# Swap by swap: a minibinder against an AraC family regulator

Our target was an AraC family transcriptional regulator from Bacteroidales, possibly just one domain of it: MESCRSEPLKFVCNKKIDINPKEYWEEIMQLTFLNNKCGYLSLTRLSYDEDIYFEYNDQIYFLYSNVNNIGFRLEDSVLTIEVDNPTKGNLPNTFIISIAQPFDNLDYILQVLFKKPAGNKCYH

Our starting point was this 87-residue minibinder: PSKPELVDMSQRLVRHAQKLIDHIADNKIEGFDAPVAEQKRLLQALKNVLAKGDGIEYDELARNYELLKGVFLRNFVHVRIKEARAQ

The site was a set of target strands and neighboring loops. The binder's third helix lay across the target's I28, L46, Y53 and Y40, with salt bridges to target aspartates toward either end. Its second helix reached the target's E27, I28 and Y48.

Every structure and outcome here came from computational prediction, and none was measured at the bench. Each mutant was made from the incumbent, the best design so far, and judged against it.

## F76S

We began on helix 3, where the binder's F76 rested against the target's I28 and Q30. The swap to serine was predicted to be neutral, and the incumbent stayed. Serine hydrogen-bonded to Q30, which may have offset the loss of the ring.

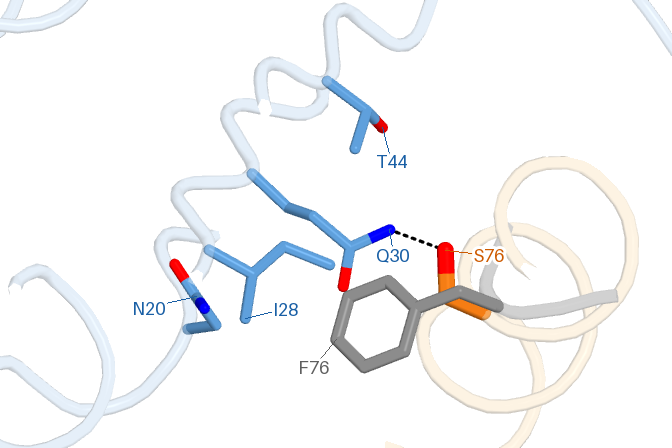
F76S with the old side chain in gray, the new one in orange, and target residues N20, I28, Q30 and T44 in blue. These views use one predicted model apiece and draw its polar contacts as dashes; some don't hold up in repeat predictions, and the text doesn't count them.

## I81V

Farther along, the binder's I81 touched the target's T32 and Y40. Trimming it to valine made no appreciable predicted difference. Valine let go of T32 but held Y40, suggesting that a smaller branched side chain sufficed.

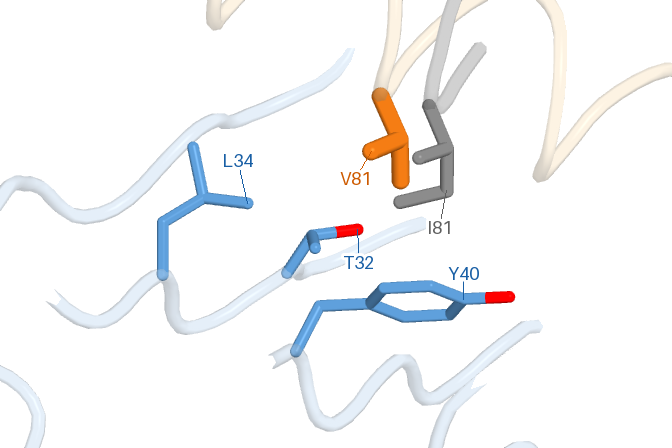
I81V beside target residues T32, L34 and Y40.

## V7I

On helix 1, the binder's V7 had no lasting contact with the target. Isoleucine here was predicted to be neutral. It made no lasting contact either, and some extra packing along helix 3 brought no advantage.

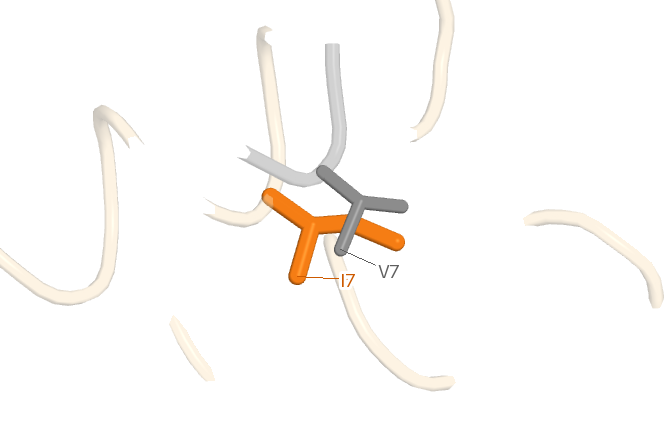
V7I, with the old binder laid onto the new pose and no target residue near enough to draw.

## L43F

The binder's L43, on helix 2, only grazed the target's L46 and Y48. Phenylalanine was predicted to be deleterious and was dropped. The ring grazed the same residues, so the contacts did not explain the loss.

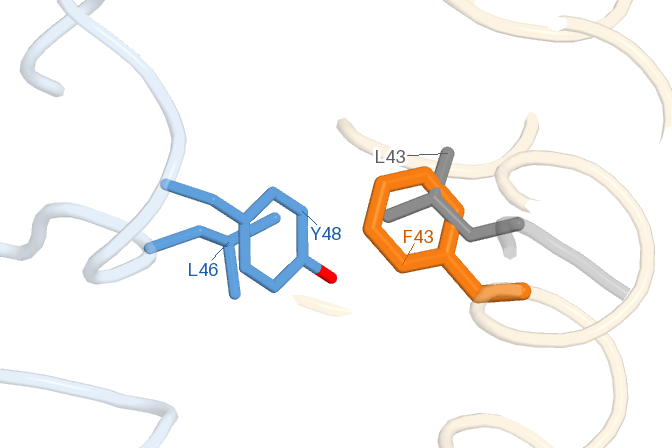
L43F beside target residues L46 and Y48.

## R85Q

Near the end of helix 3, the binder's R85 leaned on the target's C38 and hydrogen-bonded to its backbone. The glutamine mutant came out neutral in the prediction. It kept the hydrogen bond, so a donor was apparently enough, even without a charge.

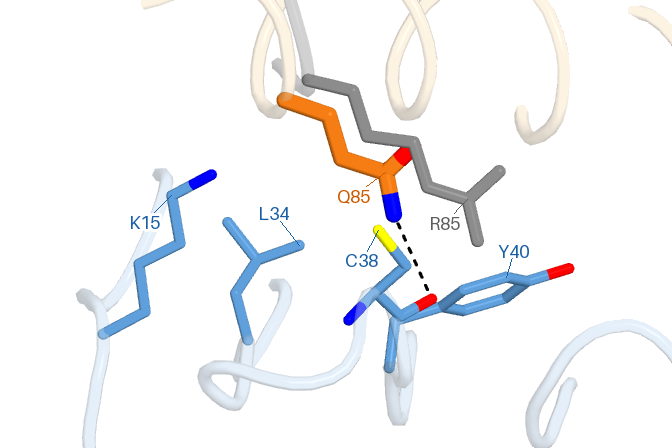
R85Q among target residues K15, L34, C38 and Y40.

## V77Y

The binder's V77 sat against the target's Y40, S42 and Y53. Swapping it for tyrosine was predicted to be strongly deleterious. The mutant could not be placed on the target with confidence, leaving no new contacts to trust. Probably the helix ran too close to the strands here to admit so large a ring.

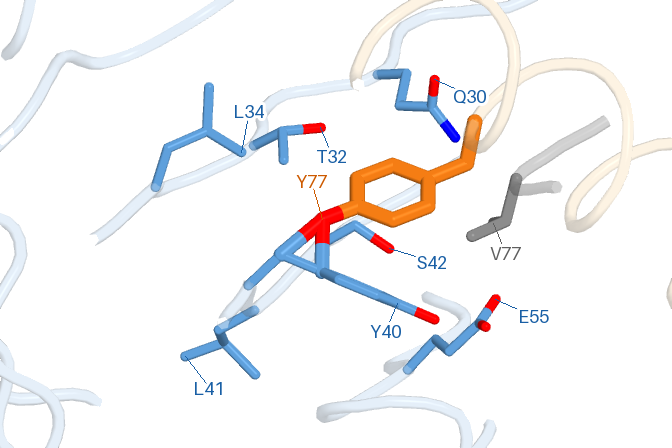
V77Y with target residues including Q30, T32, Y40, S42 and E55.

## F76L

Back at the binder's F76, leucine replaced the ring that touched the target's I28 and Q30. The predicted effect was neutral. Leucine retained only I28, another sign that an aromatic side chain was optional here.

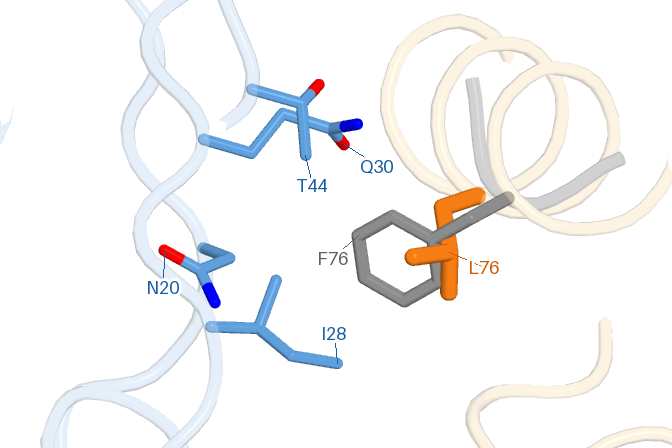
F76L beside target residues N20, I28, Q30 and T44.

## L73A and R80M

This mutant carried two swaps on helix 3, L73A and R80M. L73 had nestled against the target's T44, L46 and Y53, while R80 had formed a salt bridge with the target's D18 and touched its N20, P21 and Q30.

Together they were predicted to be severely deleterious, and no reliable binding arrangement emerged. Alanine removed most of a hydrophobic side chain and methionine removed a charge. This mutant alone could not tell us which mattered.

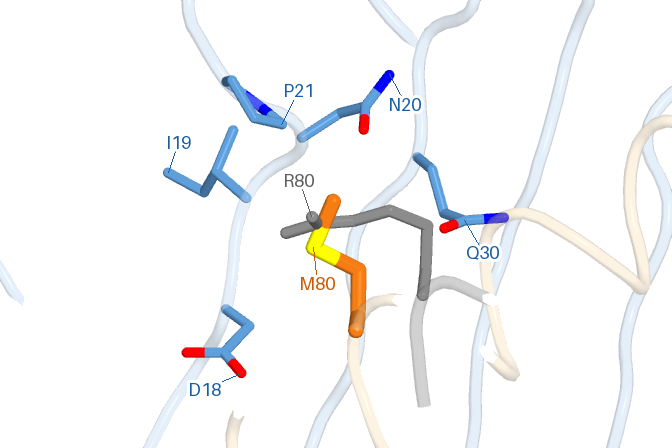
The R80M swap of this pair, with target residues D18, I19, N20, P21 and Q30.

## F76M

Next, methionine took the place of the binder's F76 over the target's I28 and Q30. It was predicted to be neutral, so the starting design remained the incumbent. Like leucine, the flexible chain kept I28 and gave up Q30, seemingly at little cost.

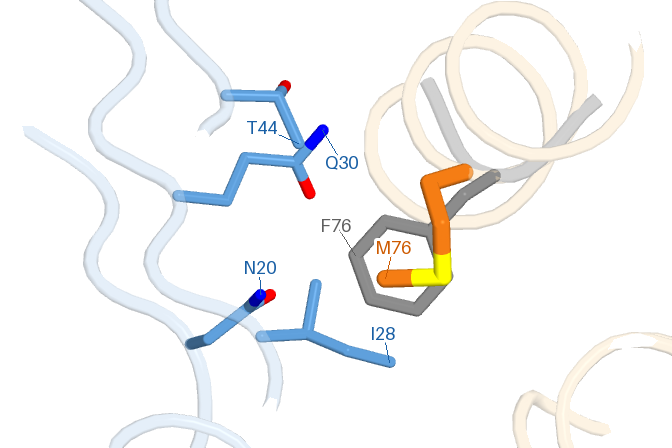
F76M beside target residues N20, I28, Q30 and T44.

## A84L

The binder's A84 touched the target's D18 and made a backbone hydrogen bond to the target's K16. Leucine was predicted to be beneficial, and this mutant became the incumbent.

L84 still lay against D18, though the hydrogen bond was gone. Elsewhere, the binder's R74 gained the target's Y53, while the binder's R80 and I81 lost some packing. The larger side chain may have covered more surface, but the contacts offered no clear explanation.

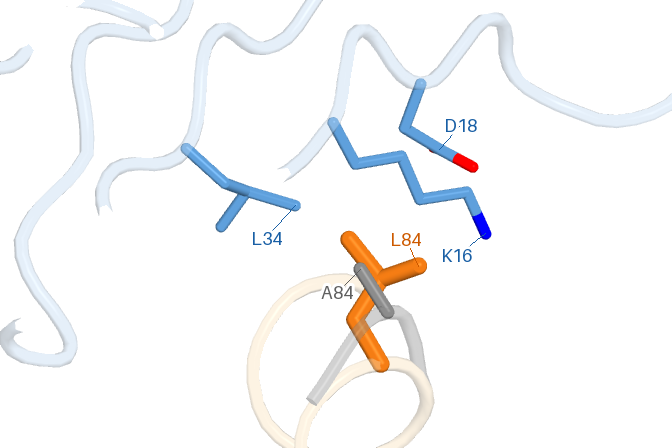
A84L beside target residues K16, D18 and L34.

## F76Q

With L84 carried forward, the binder's F76, still on the target's I28 and Q30, became glutamine. The prediction was essentially unchanged. Glutamine kept the I28 contact. Small, polar and hydrophobic replacements had now all been tolerated, so this position seemed to demand little.

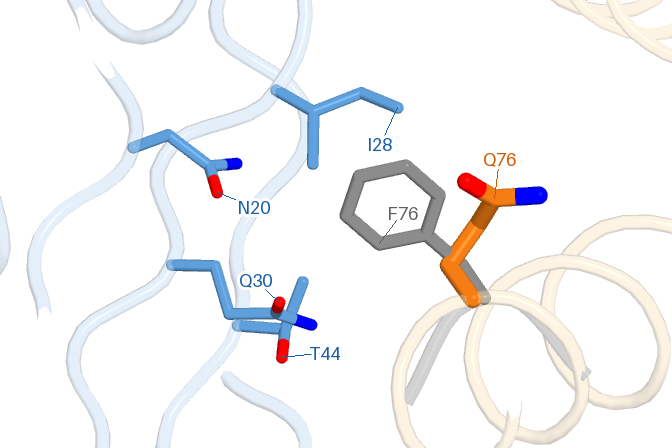
F76Q beside target residues N20, I28, Q30 and T44.

## R80M and E83Q

Here R80M came with E83Q. In the incumbent, R80 paired with the target's D18 and touched its Q30, while the binder's E83 had no consistent target partner. The pair was predicted to be neutral. M80 kept Q30, Q83 stayed unengaged, and new packing by the binder's L84 and R85 may have made up for the salt bridge.

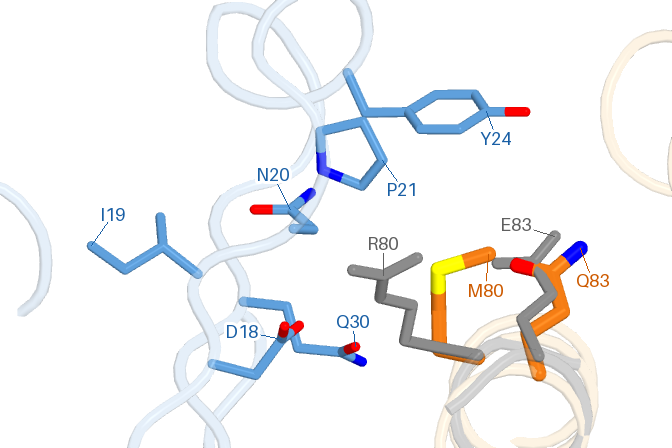
R80M and E83Q with target residues including D18, N20, P21, Y24 and Q30.

## R80M

Then the binder's R80, partner of the target's D18 and Q30, became methionine on its own. This too was predicted to be neutral and was not kept. M80 lay against the target's N20 and Q30, and the binder's L84 reached the target's T32 and L34.

The salt bridge therefore looked dispensable, pointing to L73A as the likelier cause of the earlier collapse. That remained an inference, since L73A was never tried alone and L84 had arrived in between.

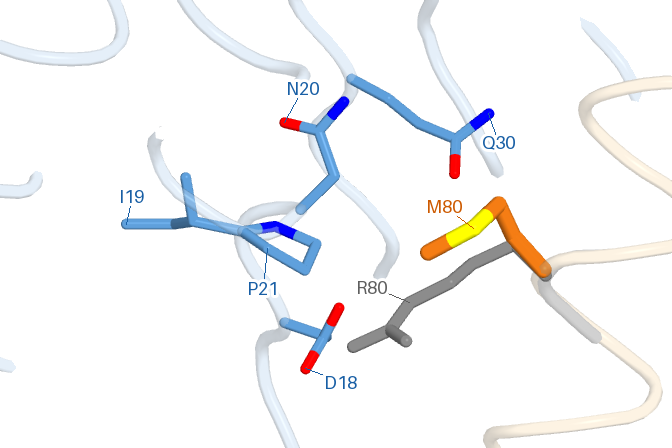
R80M among target residues D18, I19, N20, P21 and Q30.

## V14A and R74K

This mutant combined V14A on helix 1 with R74K on helix 3. V14 had no persistent target contact. R74 touched the target's Y53 and Q59, and sat near the positive charge of the target's K88.

The combination was predicted to be beneficial, and both swaps joined L84 in the incumbent. A14 remained out of contact, K74 kept Y53 without the close approach to K88, and the binder's L84 gained the target's T32. Reduced repulsion or altered packing within the binder might have helped, but neither swap could claim the credit alone.

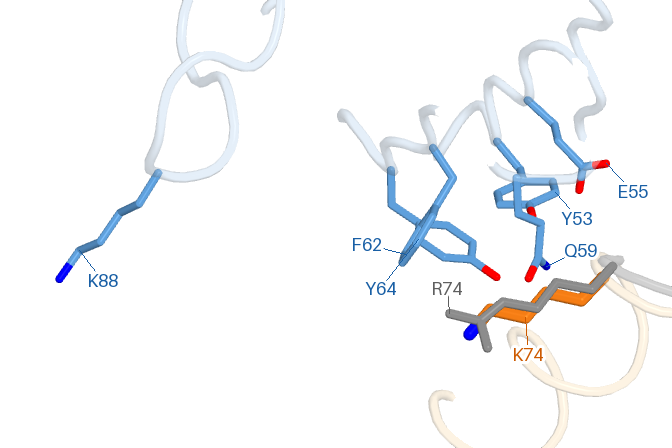
The R74K swap of this pair, with target residues including Y53, E55, Q59 and K88.

## H16D

The binder's H16, on helix 1, had no regular partner on the target. Aspartate was predicted to be strongly beneficial, giving us a new incumbent.

D16 hydrogen-bonded to the target's Y48, and its neighbors joined in. The binder's M9 and R12 settled against Y48, and R12 formed a salt bridge with the target's E27. On binder helix 2, K40 released E27 and Q44 released Y48.

Notice that D16 itself lay near the negatively charged E27, which would ordinarily be unfavorable. The likely explanation was that helix 1 took over this patch from helix 2, and its new contacts outweighed the repulsion.

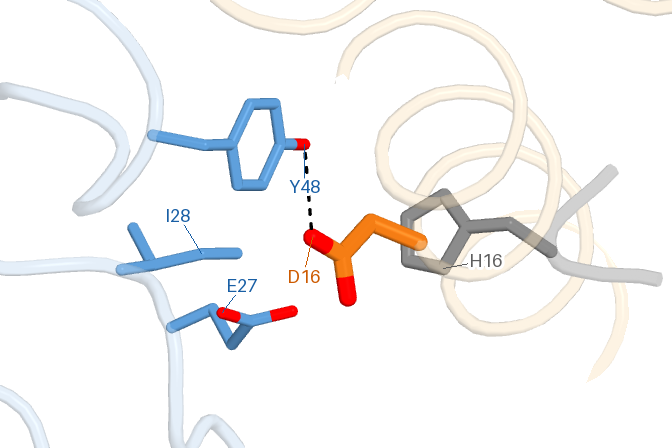
H16D with target residues E27, I28 and Y48, the old binder laid onto the new pose.

## L20F

In this incumbent, L20 on helix 1 rested on the target's W25. A neutral effect was predicted for phenylalanine, and leucine stayed. The ring also met W25, but the binder's F72 lost the target's L46, and its L73 lost the target's T44. Any gain from pairing aromatic rings may have been cancelled there.

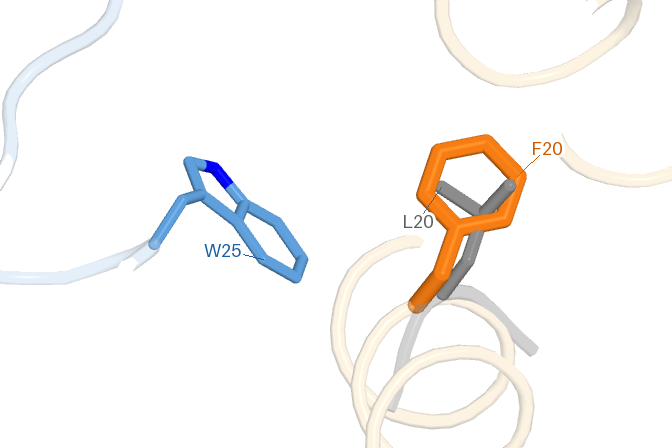
L20F beside target residue W25.

## F72L

On helix 3, the binder's F72 spanned the target's I28 and L46. Leucine was predicted to be highly deleterious. It merely brushed L46, and the binder shifted: M9 and R12 lost their hold on the target, while K40 and Q44 returned to their former partners. The ring's reach probably supported the orientation that let helix 1 engage.

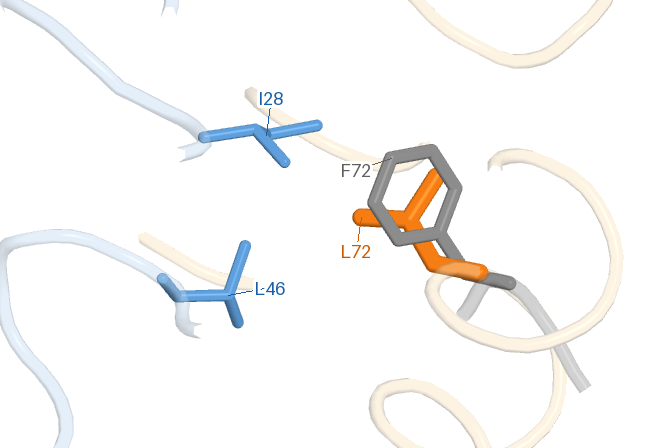
F72L beside target residues I28 and L46.

## K74R

The binder's K74, now against the target's Q59, was changed back to arginine. The reversal was predicted to be neutral, and lysine stayed. Arginine touched Q59 as well. This weakened the case for lysine in the earlier pair: perhaps V14A had mattered, or perhaps lysine helped only before the interface rearranged.

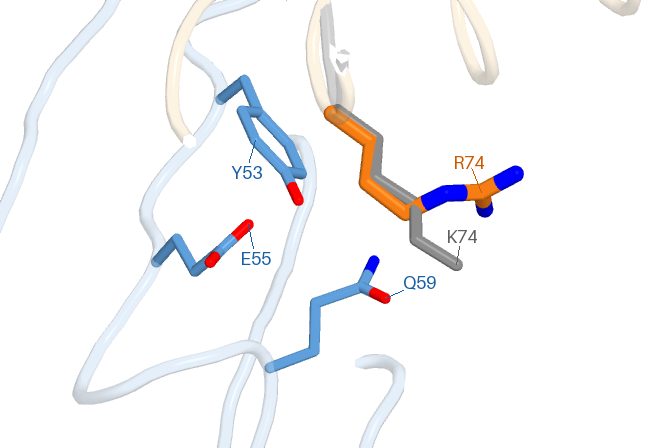
K74R beside target residues Y53, E55 and Q59.

## V14A, H16D, R74K and A84L together

The best design carried these four swaps: PSKPELVDMSQRLARDAQKLIDHIADNKIEGFDAPVAEQKRLLQALKNVLAKGDGIEYDELARNYELLKGVFLKNFVHVRIKELRAQ

It was predicted to be far better than the start, with a confidently modelled interface formed mainly by helices 1 and 3.

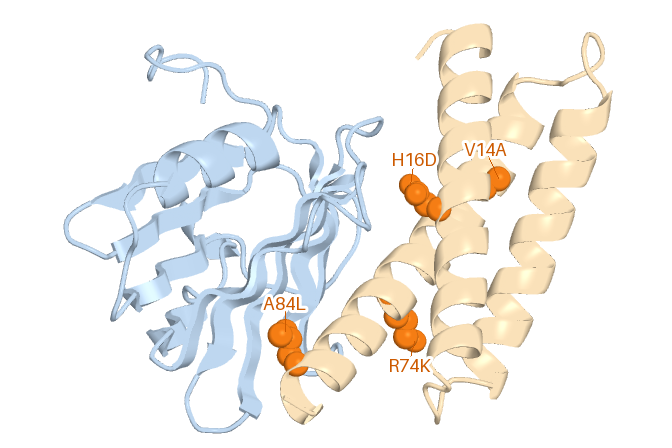
The whole final complex, with the target in pale blue, the binder in pale orange and the side chains changed from the start as orange spheres.

So what did this target want from a binder? The predictions favored a well-fitted hydrophobic center on helix 3. That meant an aromatic ring at 72 over the target's I28 and L46, a compact side chain at 77 against the target's Y53, and probably a leucine-sized one at 73. The binder's K69 paired with the target's D49 and D51, though it was never varied.

They also favored bringing in helix 1, with aspartate at 16 bonding to the target's Y48, and the binder's R12 and R15 answering the target's E27. The binder's K19, L20 and H23 covered the target's loop at Y24 and W25, with either leucine or phenylalanine acceptable at 20. Toward the end of helix 3, leucine was preferred to alanine at 84.

Binder positions 76, 80, 81 and 85 tolerated the replacements tried singly, despite touching the target, and 74 ultimately accepted either lysine or arginine. The changes to avoid, according to the predictions, were phenylalanine at 43 and, above all, tyrosine at 77, leucine at 72 and probably alanine at 73.